The target was a bacterial WYL domain-containing protein.

Target sequence: MDRDIRRAIANKRLIELLYESKRRVAEPHDYGIQKGAAKLLVYQVGGESSSRIPGWKHLDVAKIERLVVLDQAFRGSRGAAHRHHKSWDVLFARVE

Starting nanobody, numbered sequentially along the chain: EVQLVESGGGVVQPGGSLRLSCVASRINFGSTLFAWYRQTPGNQRDWLATIYNDGYTTYADSVKGRFTVSRDNAKNTVYLQMNSLRPEDTALYYCRDFQYSYWGQGTLVTVSS

Predicted starting complex, target first:
């Protein structure tokens, strides 16, 4: 999973995953450690969510059950303003 | 339920053009993205083009410069304009929504002299 997340961010590819029993299609933006846990910041563009779509989702990587890197490209970073979460303890990857 | 219906396929000569349509029903058309795929017998479906609800588009390298995806939200329709068609473009063409991941039945494009 780690390698796929890094590759998807580096190559600006959409990901499809299962999270909290919901299928999601998203742009992977930031991947790293926050408070001892691996987290993934995504912009969800498809699938299901308890909150609005499209929109930013902050995922616990431990809860991601199936992740597939899709062929579809996305535009890249949406700018620094979308980063309203706490700072990363370790940043493994960030989309440009 | 949700239904995607492709149309506009047919037989065309090499170098010709064709416009495919995908009409979506019972979906929130304006809030999802769509993609076009194609499939030849015995192979997986190949991604061709994606269009976001805001009009941003992406393309596979094999069709860049020849194919253009567009959408008309008032008609709940996604289009694929195919120009400079080649025999290798012969395939069954599908659209897919990314809200529910439905597929249409496909429309056949044959490029032959």

Every structure and outcome here was computed, with a model scoring each interface, and none was measured.

The first mutant put valine in place of the nanobody's Leu33, alanine in place of Phe98 and histidine in place of Gln99. Leu33 had rested on the target's Val45, and Phe98 on its Val25 and Gln72. The backbones of Phe98 and Gln99 had hydrogen-bonded to the target's Gly47, with Gln99 also reaching its Arg23. The mutant was far inferior by the score and had no reliable pose. Shrinking two hydrophobic side chains may have cost packing, but no single mutation could be blamed.

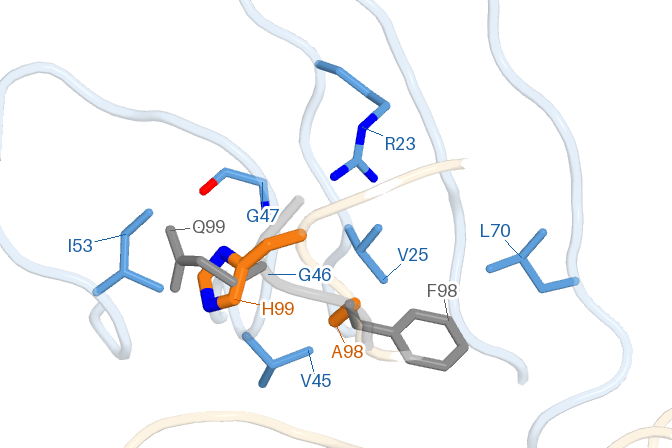
Alanine at 98 and histidine at 99 are overlaid near target Arg23, Val25 and Gly47, with old side chains gray, new ones orange and target residues blue. The close-ups each come from a single predicted structure, whose polar contacts are dashed; only those that persist from model to model count as bonds in the text.

Threonine in place of Tyr52 came with aspartate in place of Ser101. Tyr52 had hydrogen-bonded to the target's Glu27, while Ser101 had grazed its Arg23. The pair was predicted to impair binding severely, and the model could not settle on a complex. Threonine was plausibly too short to reach Glu27.

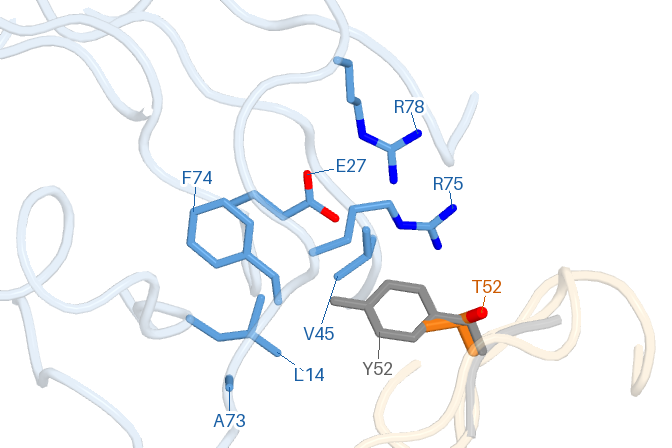
Threonine at 52 is overlaid near target Glu27 and Phe74.

Next came phenylalanine in place of Tyr56, which had lain against the target's Arg75. The score was essentially unchanged, and the starting design remained the incumbent. The new ring lay against both Arg75 and the target's Phe74, suggesting that the hydroxyl was dispensable.

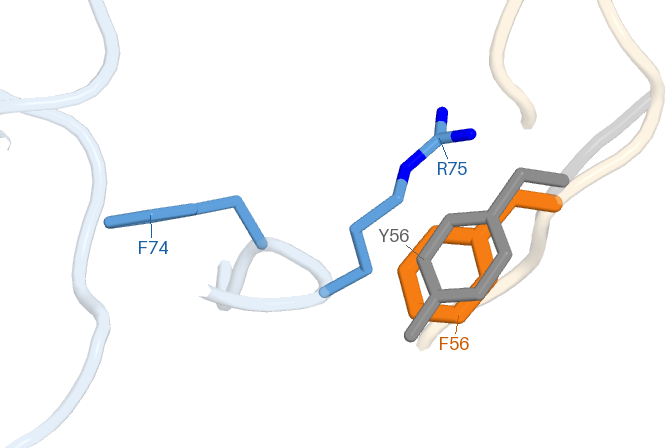
Phenylalanine at 56 is shown with target Phe74 and Arg75.

Another mutant carried glutamine in place of Tyr56, tyrosine in place of Phe98 and asparagine in place of Ser101. The old residues had touched the target's Arg75, its Val25, Gly47 and Gln72, and, faintly, its Arg23, respectively. This mutant was inferior by the score, with an uncertain pose. Losing the ring at 56 was one possible cause among three.

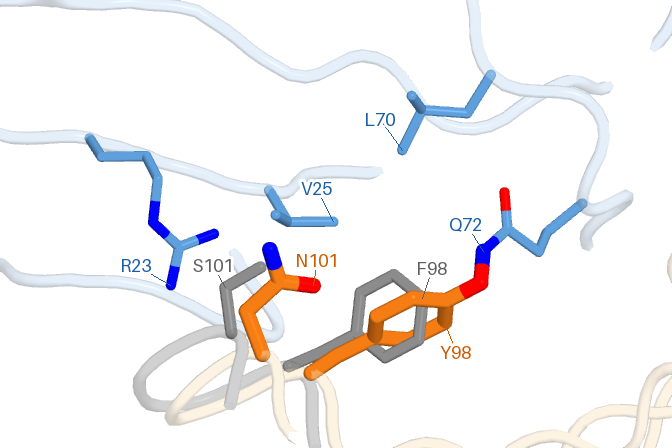
Tyrosine at 98 and asparagine at 101 are shown with target Arg23, Val25 and Gln72.

Arginine was tried in place of Thr50, a CDR2 residue that had only brushed the target's Gln72. Predicted binding was badly impaired, and no dependable pose emerged. There may have been too little room for a long, charged side chain.

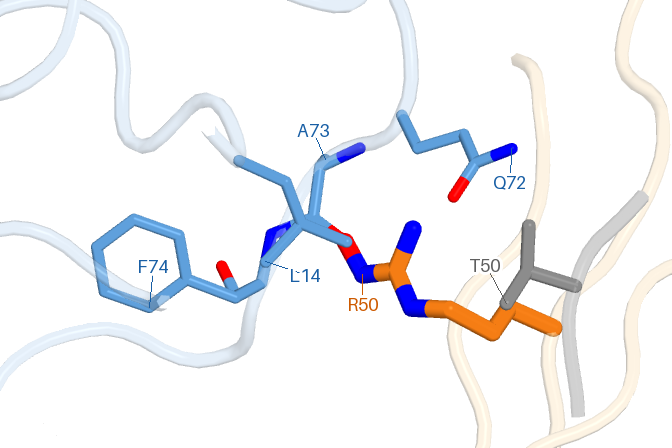
Arginine at 50 is shown with target Gln72, Ala73 and Phe74.

Glutamate in place of Ala35 was combined with isoleucine in place of Tyr56 and serine in place of Arg96. Ala35 had lightly touched the target's Gln72, and Tyr56 had leaned on its Arg75. Arg96 had formed a salt bridge with the target's Glu16, though close to the like charge of its Arg23. By the score the result was far inferior, and it could not be placed with confidence. The lost bridge, the lost ring or a partly buried acid could each have contributed.

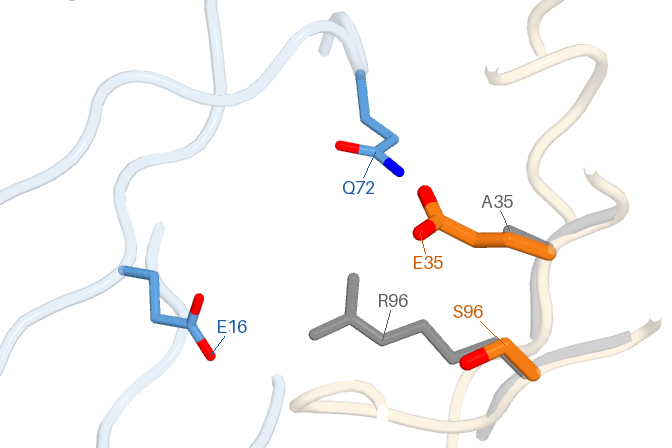
Glutamate at 35 and serine at 96 are overlaid near target Glu16 and Gln72.

Then came valine in place of Thr32, a CDR1 residue with no lasting contact to the target. This was predicted to improve binding, and the mutant became the incumbent. Val32 settled against the target's Val45 and Pro54, while the neighboring Leu33 lost its contact with Val45. Valine has nearly the shape of threonine, with a methyl where the hydroxyl was, so the gain probably came from offering a nonpolar surface to a nonpolar patch.

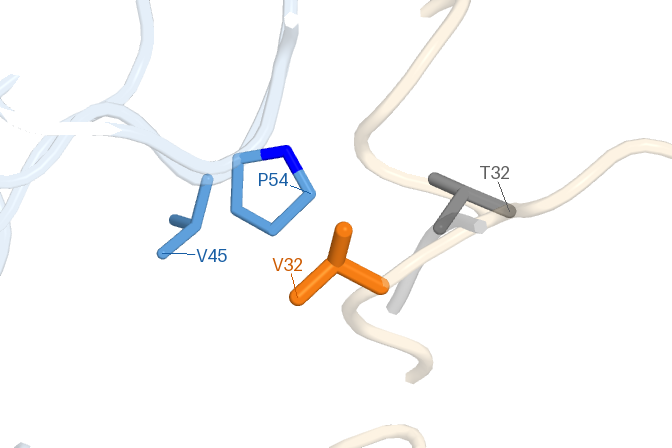
Valine at 32 is shown with target Val45 and Pro54.

On that background came tryptophan in place of Tyr52, serine in place of Phe98 and tyrosine in place of Ser101. Tyr52 had touched and hydrogen-bonded to the target's Glu27. Phe98 had covered the target's Val25 and Gln72, with backbone hydrogen bonds to its Arg23 and Gly47. Ser101 had only skimmed the target's Glu16 and Arg23. The mutant was superior by the score, and all three mutations were carried forward.

Trp52 kept the Glu27 hydrogen bond and added packing on the target's Phe74. Ser98 kept the backbone bond to Gly47 and gained a hydrogen bond to the backbone of the target's Val45. Tyr101 lay across Arg23 and Val25, perhaps taking over work done by the ring at 98. Elsewhere, the nanobody's Leu33 regained Val45, its Trp47 reached the target's Ala73 and its Thr50 bonded to Gln72, while Val32 lost both contacts. The credit could not be divided among the three.

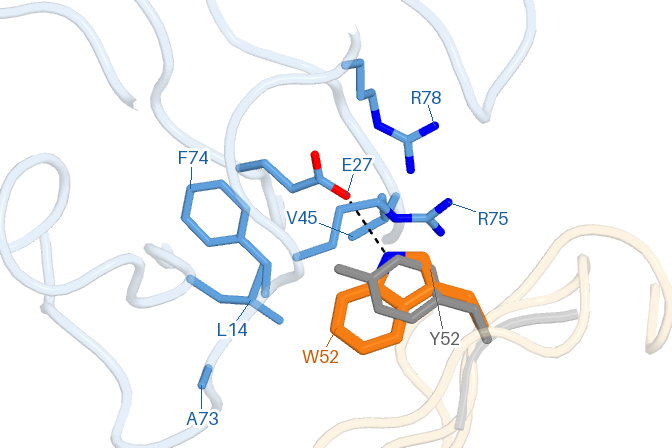
Tryptophan at 52 is shown with target Glu27, Phe74 and Arg75.

Threonine in place of Ala35 was paired with phenylalanine in place of Tyr100. The old residues had made only glancing contact with the target's Gln72 and Arg23, respectively. Binding was predicted to improve, making this the new incumbent. Thr35 pressed against Gln72, whereas Phe100 had no steady partner. The nanobody's Val32 returned to the target's Val45 and Pro54, and its Thr50 lost the hydrogen bond to Gln72. Threonine may have filled a small gap, although neither mutation was tested alone.

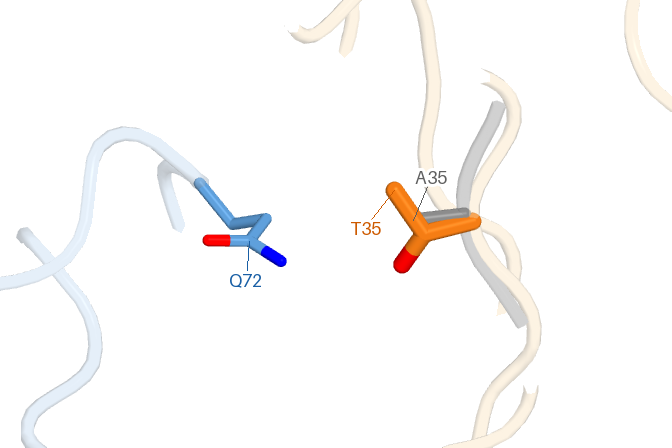
Threonine at 35 is shown with target Gln72.

Asparagine was put in place of Leu33, which had rested on the target's Val45. The mutant was far inferior to the incumbent by the score, and its pose was unresolved. An amide of about leucine's size was presumably a poor partner for a hydrophobic surface.

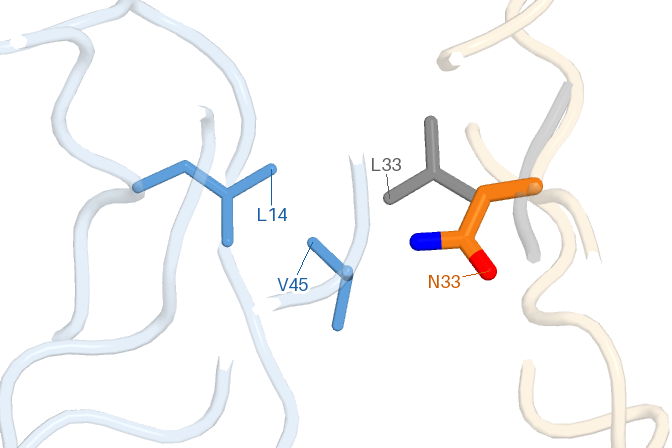
Asparagine at 33 is overlaid near target Leu14 and Val45.

Tyrosine went in place of Thr50, which again lay at the fringe of the target's Gln72. The model predicted a steep loss of binding and found no convincing arrangement. With both arginine and tyrosine faring badly here, crowding seemed the likely explanation. A residue with little contact could still have little room.

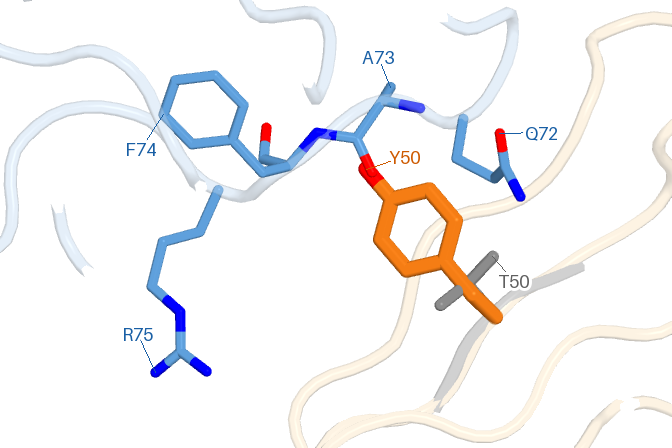
Tyrosine at 50 is overlaid near target Gln72, Ala73 and Phe74.

Threonine was then restored in place of Val32, which in the incumbent nestled against the target's Val45, Ile53 and Pro54. This reversal was predicted to impair binding greatly. Thr32 held no stable contact, reinforcing the inference that the patch favored a methyl over a hydroxyl.

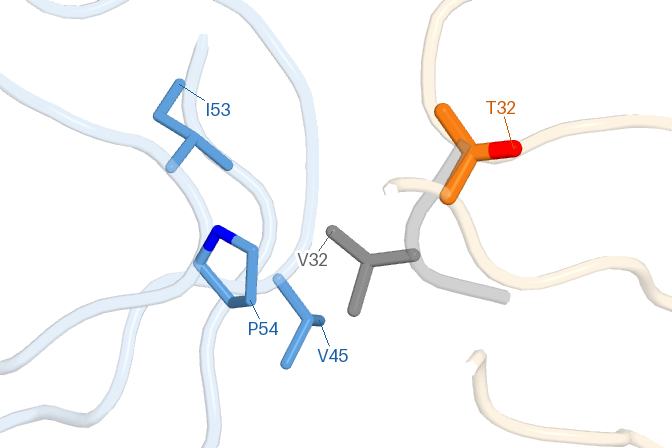
Threonine at 32 is shown with target Val45, Ile53 and Pro54.

The same threonine in place of Val32 was joined by serine in place of Tyr101. Val32 had occupied that three-residue patch, and Tyr101 had covered the target's Arg23 and Val25. The score marked this mutant as far inferior. Thr32 was again disengaged, and Ser101 only grazed Arg23. Since the threonine alone had been so costly, the value of Tyr101 remained unclear.

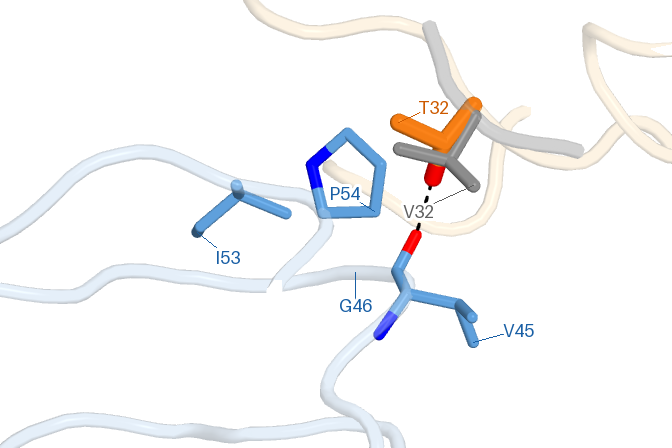
Threonine at 32 in the double mutant is shown with target Val45, Gly46, Ile53 and Pro54.

Tyrosine was also tried in place of Val32, the partner of the target's Val45, Ile53 and Pro54. It was inferior by the score. Tyr32 made only slight contact with Val45, so the large ring apparently could not sit where compact valine had.

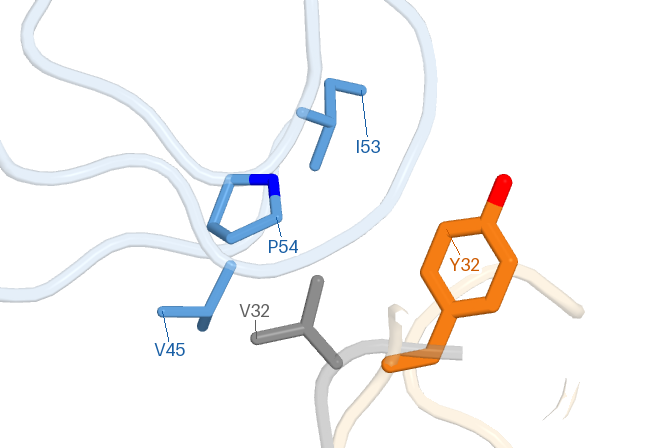
Tyrosine at 32 is shown with target Val45, Ile53 and Pro54.

Leucine in place of Val32 came with tyrosine in place of Trp52 and lysine in place of Ser98. Val32 had sat on its nonpolar patch, Trp52 had engaged the target's Glu27 and Phe74, and Ser98 had bonded to the backbone of its Val45 and Gly47. Predicted binding was sharply impaired, with no trustworthy pose. Tyrosine at 52 had been workable earlier, which cast some suspicion on the leucine or lysine without isolating either.

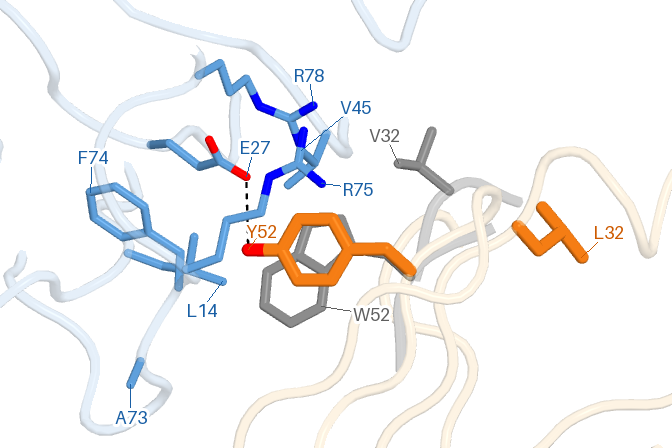
Tyrosine at 52 and leucine at 32 are shown with target Glu27, Val45 and Phe74.

Leucine in place of Val32 appeared again, with aspartate in place of Asn53 and tryptophan in place of Asp54. Val32 had touched the target's Val45, Ile53 and Pro54, Asn53 had brushed that same proline, and Asp54 had formed a salt bridge with the target's Arg75. This combination was far inferior by the score and left the pose in doubt. Removing the charge that paired with Arg75 may have been part of the cost.

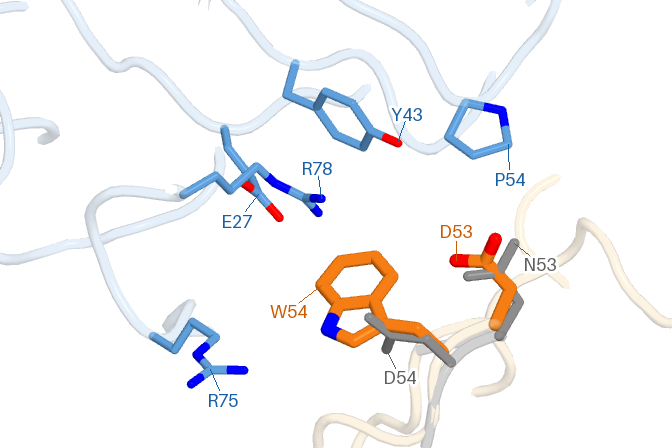
Tryptophan at 54 and aspartate at 53 are shown with target Glu27, Pro54 and Arg75.

A further mutant had tyrosine in place of Leu33 and tryptophan in place of both Asp54 and Ser98. The old residues had supplied packing on the target's Val45, the bridge to its Arg75 and hydrogen bonds to the backbone of its Val45 and Gly47. Binding was predicted to be heavily impaired, and no firm pose was found. Three bulky rings may have crowded the interface, besides removing the salt bridge.

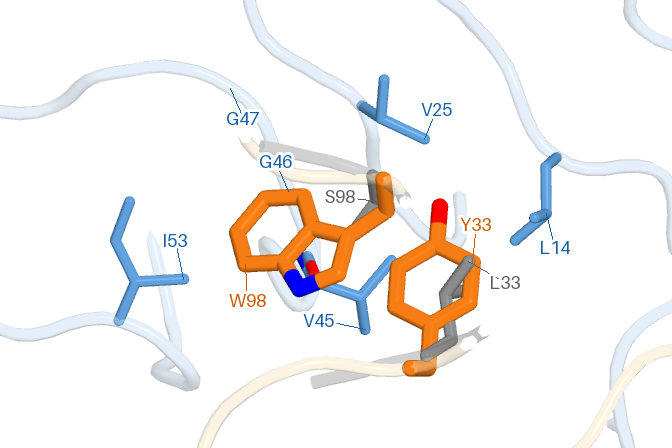
Tryptophan at 98 and tyrosine at 33 are overlaid near target Val25, Val45 and Gly47.

The best design overall was therefore the incumbent carrying Val32, Thr35, Trp52, Ser98, Phe100 and Tyr101. It was far superior to the start by the score, and its interface was predicted with confidence.

Final sequence: EVQLVESGGGVVQPGGSLRLSCVASRINFGSVLFTWYRQTPGNQRDWLATIWNDGYTTYADSVKGRFTVSRDNAKNTVYLQMNSLRPEDTALYYCRDSQFYYWGQGTLVTVSS

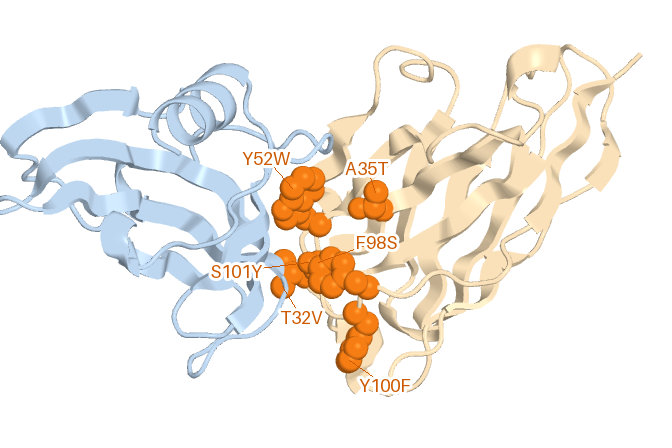
The final complex is shown with the target pale blue, the nanobody pale orange and the mutated side chains as orange spheres.

For this target, the predictions favored nonpolar CDR1 side chains: compact valine at 32 against the target's Val45, Ile53 and Pro54, and leucine at 33 against Val45. Around the target's Asp71, Gln72 and Ala73, the favored design used the framework's Tyr37 for a hydrogen bond and Trp47 for packing, with small residues at 35 and 50.

In CDR2, the predictions favored a hydrogen-bonding aromatic at 52 for the target's Glu27 and Phe74, and aspartate at 54 and a ring at 56 for its Arg75. The nanobody's Thr58 packed on the target's Ala73 and Phe74 and bonded to the Ala73 backbone. In CDR3, serine at 98 met the target's backbone at Val45 and Gly47, and tyrosine at 101 covered its Arg23 and Val25, although these two and Trp52 were favored only as a set.

The clearest things the predictions advised against were threonine or tyrosine at 32, a polar residue such as asparagine at 33, and bulk at 50. Giving up the acid at 54 or the ring at 56 also looked unwise, on the weaker evidence of combined mutations.